# Side-chain substitutions in a minibinder against a sensory rhodopsin transducer

Target, a sensory rhodopsin transducer from Cytophagales: MMHGKTIWSFSAGRIPLNSHGPEPMFTSHDKISILNMTNRDADIAISIFYEDDREMDVKSIVVKSERLRKIRFNDLINPLPIPLDTPFSFVLVSSVPVIVQFSRVITAQRELAGIVVTPYYHPHE

Starting binder, 88 residues: GGPIKKYKLNPESPAQGVKSAEISGDKVKIPLEGSKRKYLLSKDPSAENILKDKTIEELASDKIRVVLLWERKSSGDLYRIAMILTKQ

Computed backbone of the complex, before any changes:
């Protein structure tokens, strides 16, 4: 049985504004974790959409065959960085099936807060 | 001013989107790909981005921590990059 999907989306991105504690380990962040279980590299395009009329942004990444890759949206600076405390959504398109989780960690106060969710995936036909 | 020091991303850093940086005195350059603007600059008061905060801390003889916070003039948007770098 093939595990994973080639198209994923998430509508609730927002990189937290404030961080507390030693960075980068304690930097508040939005993150995706991508598992490529296939024997081929995953070429991935992540389109970023905003609430306002600013230009849509497309990120390109690779997840090697049979590997996990974790990437903070904070660190997806190419071609343009994503601003803090700004709602965004994403659509992720992969050349091979992958499994995706989204997480957010907030360190703005001494108490840590975090969530992990599975984005919406698009079934194949 | 000052000699240019070249760094690469330290494997301990969770900041996987940044590959390298150049530091000369007070200035930090982070190369950008796929953009007309080739570098993310830490200090450029006449340009689109305004540096709000910068931390450069030595962790070891060849390893530093860098945290940059800047604001885009036209929108007031804030950006933060935090990383651990190894001297090349």
């Amino acid at each position: 049985m093939m595990h994973g999907k080639t198209i994923w989306s998430f509508s609730a991105g927002r990189i937290p504004l404030n961080s507390h504690g030693p960075e980068p380990m304690f930097t508040s962040h939005d993150k995706i974790s991508i598992l490529n279980m296939t024997n081929r590299d995953a070429d991935i395009a992540i389109s970023i959409f905003y609430e306002d009329d600013r230009e849509m942004d497309v990120k390109s990444i690779v997840v090697k065959s049979e590997r996990l890759r974790k990437i903070r949206f904070n660190d997806l600076i190419n071609p343009l960085p994503i601003p803090l405390d700004t709602p965004f959504s994403f659509v992720l398109v992969s050349s091979v099936p992958v499994i995706v989780q989204f997480s957010r960690v907030i360190t703005a106060q001494r108490e840590l807060a975090g969530i992990v969710v599975t984005p919406y995936y698009h079934p194949h036909e | 001013g000052g000699p240019i020091k070249k760094y690469k991303l330290n494997p301990e850093s969770p900041a996987q989107g940044v590959k390298s940086a150049e530091i000369s005195g007070d200035k930090v350059k982070i190369p950008l790909e796929g953009s007309k603007r080739k570098y993310l600059l830490s200090k450029d008061p006449s340009a689109e981005n305004i540096l709000k905060d910068k931390t450069i801390e030595e962790l070891a003889s060849d390893k530093i921590r860098v945290v940059l916070l800047w604001e885009r003039k036209s929108s007031g948007d804030l950006y933060r990059i935090a990383m651990i770098l190894t001297k090349q």

The site consisted mostly of target loops, notably E23 to M25 and I77 to L84. The binder faced them chiefly with its seventh strand, residues 77 to 84. All structures and binding effects described here were computed, and none was measured. Each variant was made from the best design so far, called the template. Residues belong to the binder unless identified as the target's.

## 1. R65Q and L78A

Computationally, the binder carrying R65Q and L78A bound far less favorably than the template. R65, on strand 6, had rested against target E23, and L78 had formed a backbone hydrogen bond with target L84. Glutamine removed a positive charge beside an acid, while alanine, though capable of the same backbone bond, favors strands less than leucine. The variant had no reliable pose.

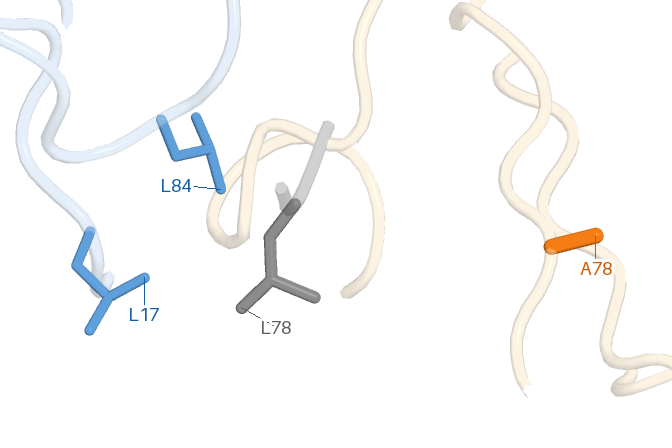
L78A on the template's pose near target L17 and L84, with the old side chain gray, the new one orange and target residues blue. In every panel, a dashed line is a polar contact in that particular model; the text follows the consensus of the predictions, so the two can differ.

## 2. E12D, P14S and D77S

In terms of predicted binding, E12D, P14S and D77S together were a large step backward. E12 had no persistent contact, but P14, in the same loop, had lain against target P24, M25 and R72. D77 had formed a salt bridge with target R54 and touched target P83. Serine supplies neither proline's rigid ring nor aspartate's charge, and either loss might explain why no dependable complex emerged.

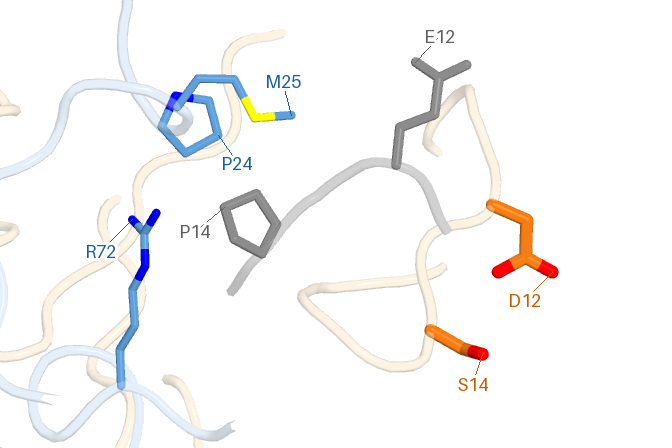
P14S and E12D on the template's pose, with target P24, M25 and R72.

## 3. V18D and D77V

V18D with D77V was predicted to reduce affinity sharply. V18 had only grazed target D75 and I77, and aspartate would bring a negative charge toward an acid and a hydrophobic side chain. Valine at 77 could not pair with target R54. The pose was uncertain, and the two effects could not be separated.

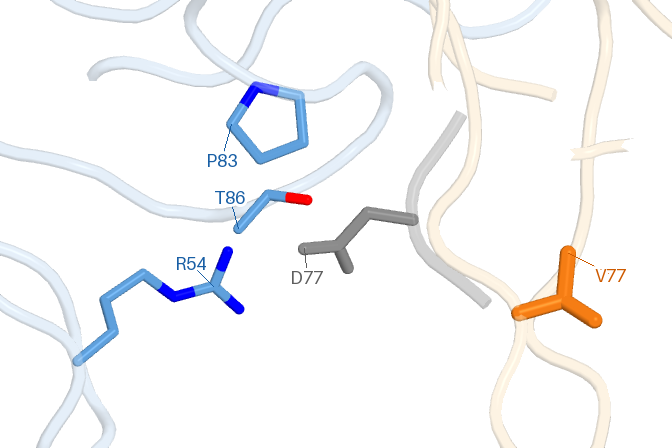
D77V on the template's pose, with target R54, P83 and T86.

## 4. E33Q and Y79R

The binder carrying E33Q and Y79R compared very poorly with the template in computed binding, and its placement was unresolved. E33 had hydrogen-bonded to target N78 through its backbone, which glutamine could also do. Y79 had covered target P81, I82 and P83. Aromatic rings pack well on prolines, so the flexible, charged arginine was a plausible cause.

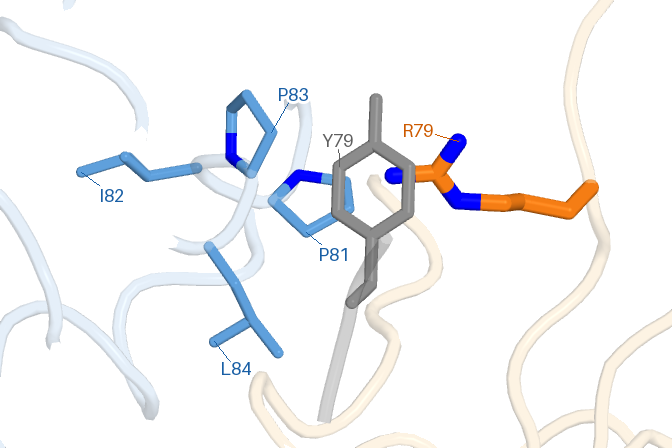
Y79R on the template's pose, with target P81, I82, P83 and L84.

## 5. A15K and E33D

For modelled binding, A15K with E33D was a major setback. A15 had lightly touched target D75, which lysine might have attracted, while aspartate shortened the side chain lying against target N78. No trustworthy pose resulted, and the old contacts did not clearly explain why.

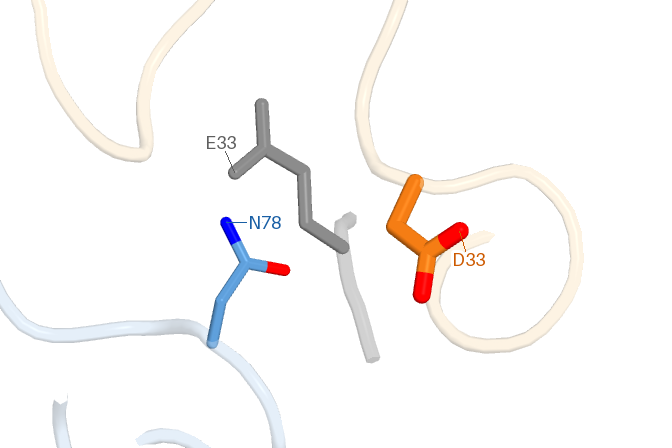
E33D beside target N78.

## 6. D77F and Y79V

D77F and Y79V were expected to weaken affinity greatly. Phenylalanine removed the charge facing target R54, and valine removed the ring spanning target P81 to P83. No convincing pose remained. Polar, branched and aromatic replacements for D77 had now all fared badly, consistent with a useful salt bridge, although none was tested alone.

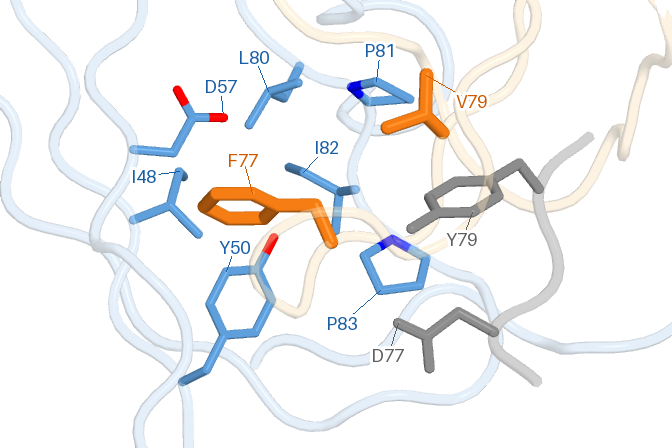
Y79V and D77F on the template's pose, with target residues including Y50 and L80 to P83.

## 7. G2P, I81V and M83L

Computationally, the binder carrying G2P, I81V and M83L bound more favorably than the template. On strand 7, I81 had packed against target I77, whereas the smaller V81 met both target I77 and P81. Position 83 traded a glancing contact with target P24 for one with target I77, and position 2 stayed clear of the target.

Elsewhere, P14 moved from target R72 to D75, and Q16 gained hydrogen bonds to target R69 and the backbone of target D75. L32 lost target I77, and A82 lost target E23. Valine may have allowed closer seating, but no substitution was isolated. All three were carried into the new template.

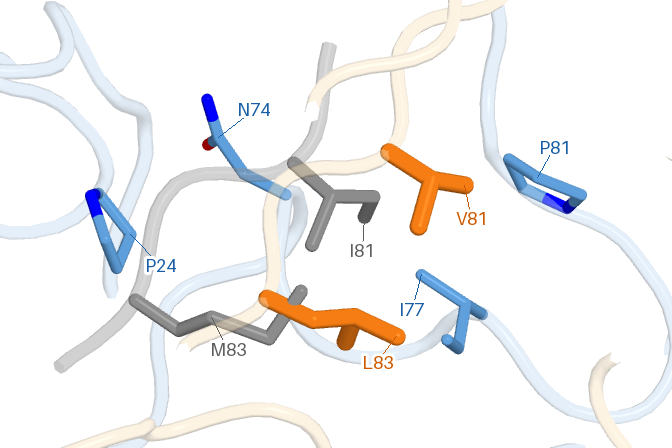
I81V and M83L, with target P24, N74, I77 and P81.

## 8. E12Y and P14R

In predicted binding, E12Y with P14R fell far behind the template, and the pose was indeterminate. E12 had merely brushed target M25, while P14 had sat against target P24, M25 and D75. Arginine might have paired with that aspartate, but, like serine earlier, it lacked the ring that probably held the loop in shape.

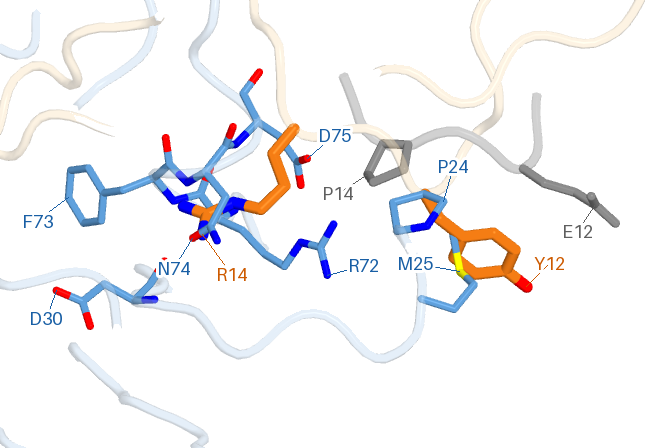
P14R and E12Y on the template's pose, with target residues including P24, M25, R72 and D75.

## 9. E12P and L69P

E12P and L69P were predicted to lower affinity substantially. The binder adopted a different pose, in which the P12 backbone hydrogen-bonded to target N78, replacing the faint contact of E12 with target M25. Position 69 lost its light touch on target L84. Proline lacks the amide hydrogen used in strand pairing, so P69 may have disturbed strand 6.

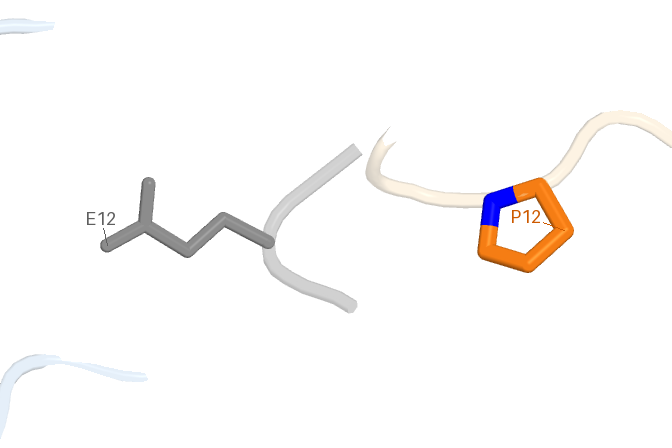
E12P with the template laid onto the new pose, and no target residue close enough to draw.

## 10. E12L and G17A

The binder carrying E12L and G17A bound much less favorably in the calculation, without a credible pose. E12 had been peripheral, but the G17 backbone had hydrogen-bonded to target N78. Glycine permits tight approaches and unusual backbone angles, so even an added methyl group could have disrupted this loop.

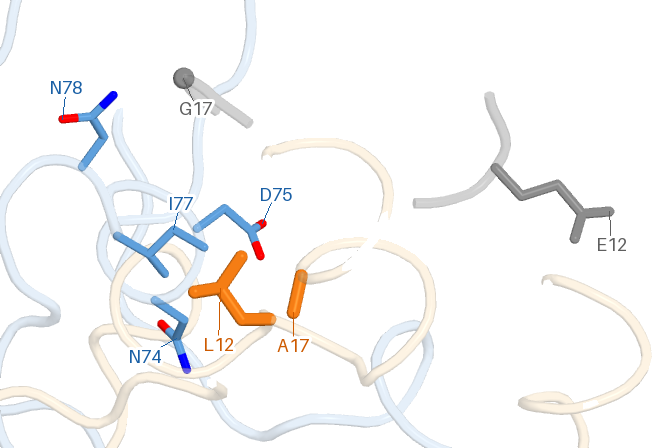
E12L and G17A on the template's pose, with target N74, D75, I77 and N78.

## 11. V18I, V67A and L78Y

For computed binding, V18I, V67A and L78Y amounted to a large loss. V18 had packed against target I77, V67 had skimmed target E23, and L78 had met target L84 through both packing and a backbone bond. The substitutions enlarged positions 18 and 78 and trimmed strand 6. With no reliable pose, the responsible change remained unclear.

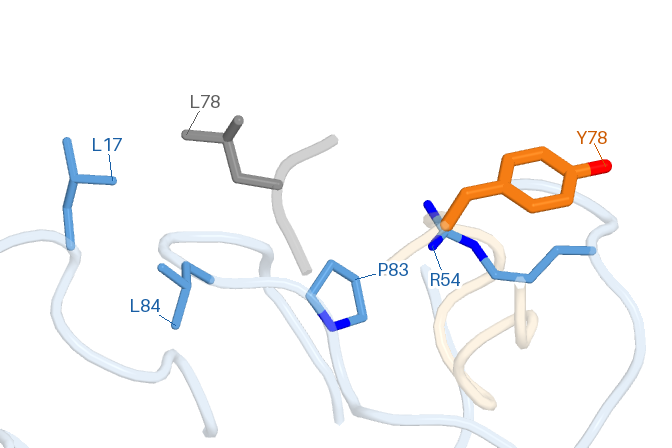
L78Y on the template's pose, with target L17, R54, P83 and L84.

## 12. R80Y and I84R

R80Y with I84R was predicted to diminish affinity severely. R80 had formed a salt bridge with target E23 and lain against target L84, while I84 had rested on target P24. Tyrosine could not supply the charge, and arginine put a charge at a nonpolar contact. Either mismatch could account for the poorly defined complex.

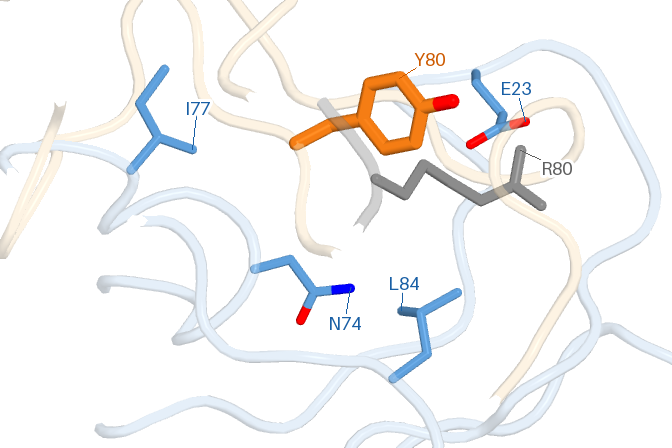
R80Y on the template's pose, with target E23, N74, I77 and L84.

## 13. G34D, K36D and V81A

Computationally, the binder carrying G34D, K36D and V81A was far inferior to the template and could not be placed with confidence. Loop residues G34 and K36 had no lasting target contacts, although two aspartates could have altered the loop's shape and charge. Alanine was probably too short to bridge target I77 and P81 as V81 had.

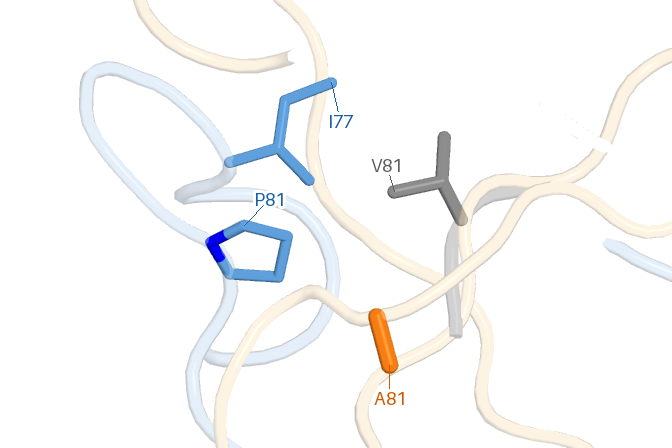
V81A on the template's pose, with target I77 and P81.

## 14. R80Q, L83Y and I84G

In terms of predicted binding, R80Q, L83Y and I84G were a long step backward, leaving the pose uncertain. Glutamine could not preserve the salt bridge to target E23. Tyrosine added bulk where L83 had just reached target I77, and glycine removed the side chain resting on target P24. This variant altered the same two contacts as variant 12, again leaving their importance entangled.

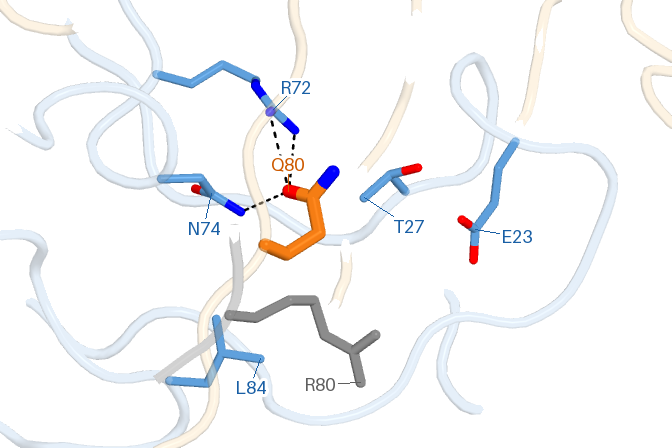
R80Q, with target E23, T27, R72, N74 and L84.

## 15. P31K and E71P

P31K and E71P were predicted to enhance affinity relative to the template. Neither position, on strands 3 and 6 respectively, held a steady target contact before or after. Nevertheless, A15 now packed against target D75 and I77, and Y39 hydrogen-bonded to the backbone of target P79. P14 left target P24, and Q16 lost its bonds to target R69 and D75. Removing one proline and adding another may have reshaped the scaffold, an indirect effect. This variant became the template.

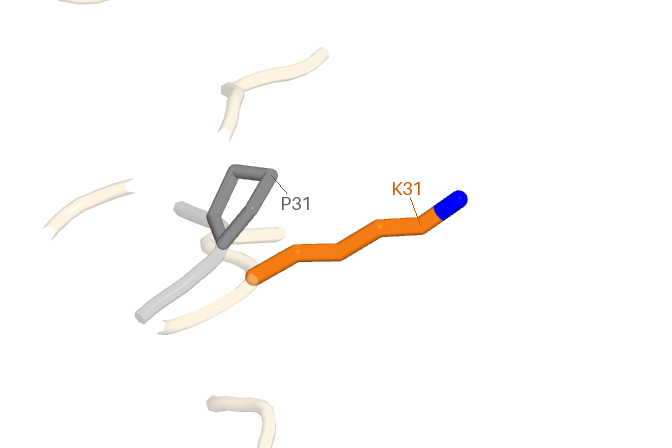
P31K, with no target residue close enough to draw.

## 16. K38E and S75T

The binder carrying K38E and S75T compared favorably with the template in computed binding. Neither position 38, on strand 4, nor loop position 75 engaged the target in either design. Neighboring R37, however, exchanged a hydrogen bond to the backbone of target P79 for a salt bridge with target E55, while R65 lost contact with target E23. The charge reversal at 38 may have redirected R37, though S75T could also have contributed. Both substitutions were kept.

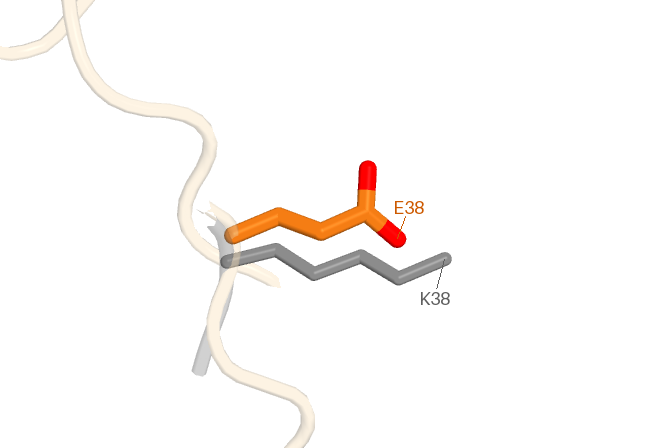
K38E, with no target residue near enough to show.

## 17. R72K, L78D and A82G

For modelled binding, R72K, L78D and A82G were a steep decline, with no dependable pose. Lysine conserved the charge of R72, which had only grazed target L80. Aspartate placed a charge where L78 had packed against target L84, and glycine removed the methyl group that now lay against target E23. Both residues are poor strand formers and may have loosened strand 7.

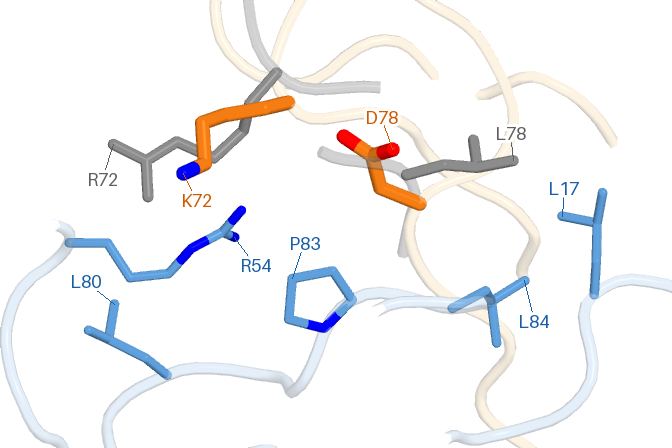
L78D and R72K, with target L17, R54, L80, P83 and L84.

## 18. P14N, E33Y and R37Y

P14N, E33Y and R37Y were expected to reduce affinity markedly. P14 had touched target D75, the E33 backbone had bonded to target N78, and R37 had paired with target E55 while lying against target P79. Asparagine gave up proline's rigidity, and the tyrosines added bulk, with Y37 unable to form the salt bridge. The pose was unresolved, so each explanation remained tentative.

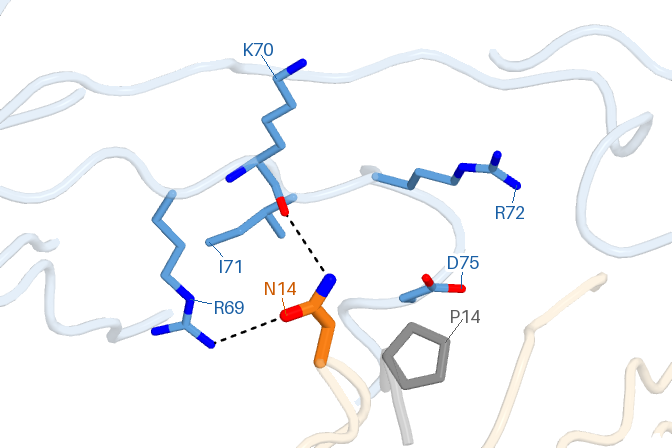
P14N, with target R69, K70, I71, R72 and D75.

## 19. L32Q, Y39D and L78Y

Computationally, the binder carrying L32Q, Y39D and L78Y bound far less favorably than the template. L32 had packed against target N78 and P79, whereas Q32 hydrogen-bonded to the backbone of target I77. Y39 had bonded to the backbone of target P79 and covered target L80, but D39 made no sustained contact. Y78 preserved both the backbone bond and the packing with target L84.

L40 gained target L80, and R65 and V67 gained target P24, but the links from V18, E33 and R37 to target I77, N78 and E55, respectively, disappeared. The damage therefore probably arose at 32 or 39, where smaller or more polar surfaces replaced nonpolar packing.

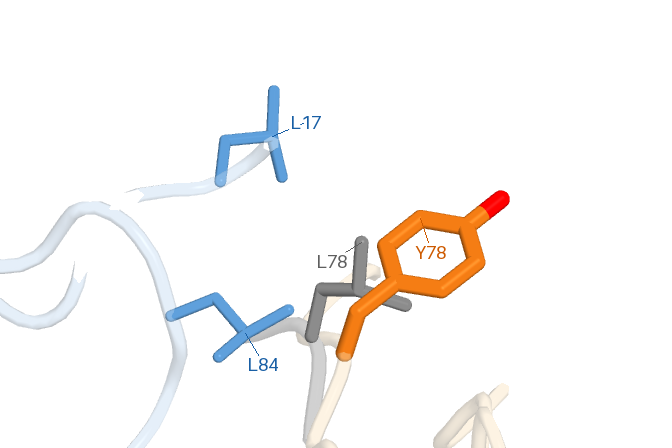
L78Y, with target L17 and L84.

## The resulting design and what the target favors

Variant 16 was the best design overall. It carried G2P, P31K, K38E, E71P, S75T, I81V and M83L, had a confidently modelled interface, and was predicted to bind far better than the starting binder.

Final sequence: GPPIKKYKLNPESPAQGVKSAEISGDKVKIKLEGSKREYLLSKDPSAENILKDKTIEELASDKIRVVLLWPRKSTGDLYRVALILTKQ

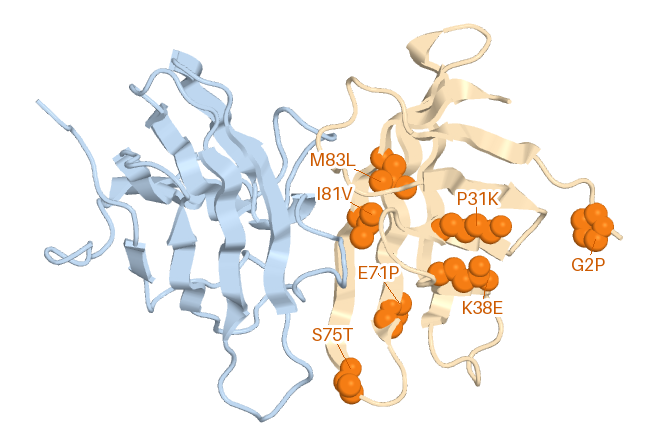
The final complex, with the target pale blue, the binder pale orange and side chains differing from the start shown as orange spheres.

The predictions favored a well-formed strand along the target's proline-rich loop: leucine at 78 with its backbone bonded to target L84, an aromatic ring at 79 over target L80 to P83, and a compact branched residue at 81 between target I77 and P81. L32, Y39 and W70 extended the packing on that loop. Complementary charges flanked it, with D77 facing target R54, R80 facing target E23, and R37 facing target E55. Near target D75 to N78, the predictions favored proline at 14, small residues at 15 and 17, valine at 18, and backbone bonds from 17 and 33.

The changes to avoid were those that removed the salt bridges, put charges into nonpolar contacts, or stripped side chains from strand 7. The predicted gains came with conservative hydrophobic substitutions and changes outside the interface. Because substitutions were always tested in groups, these preferences remain inferences.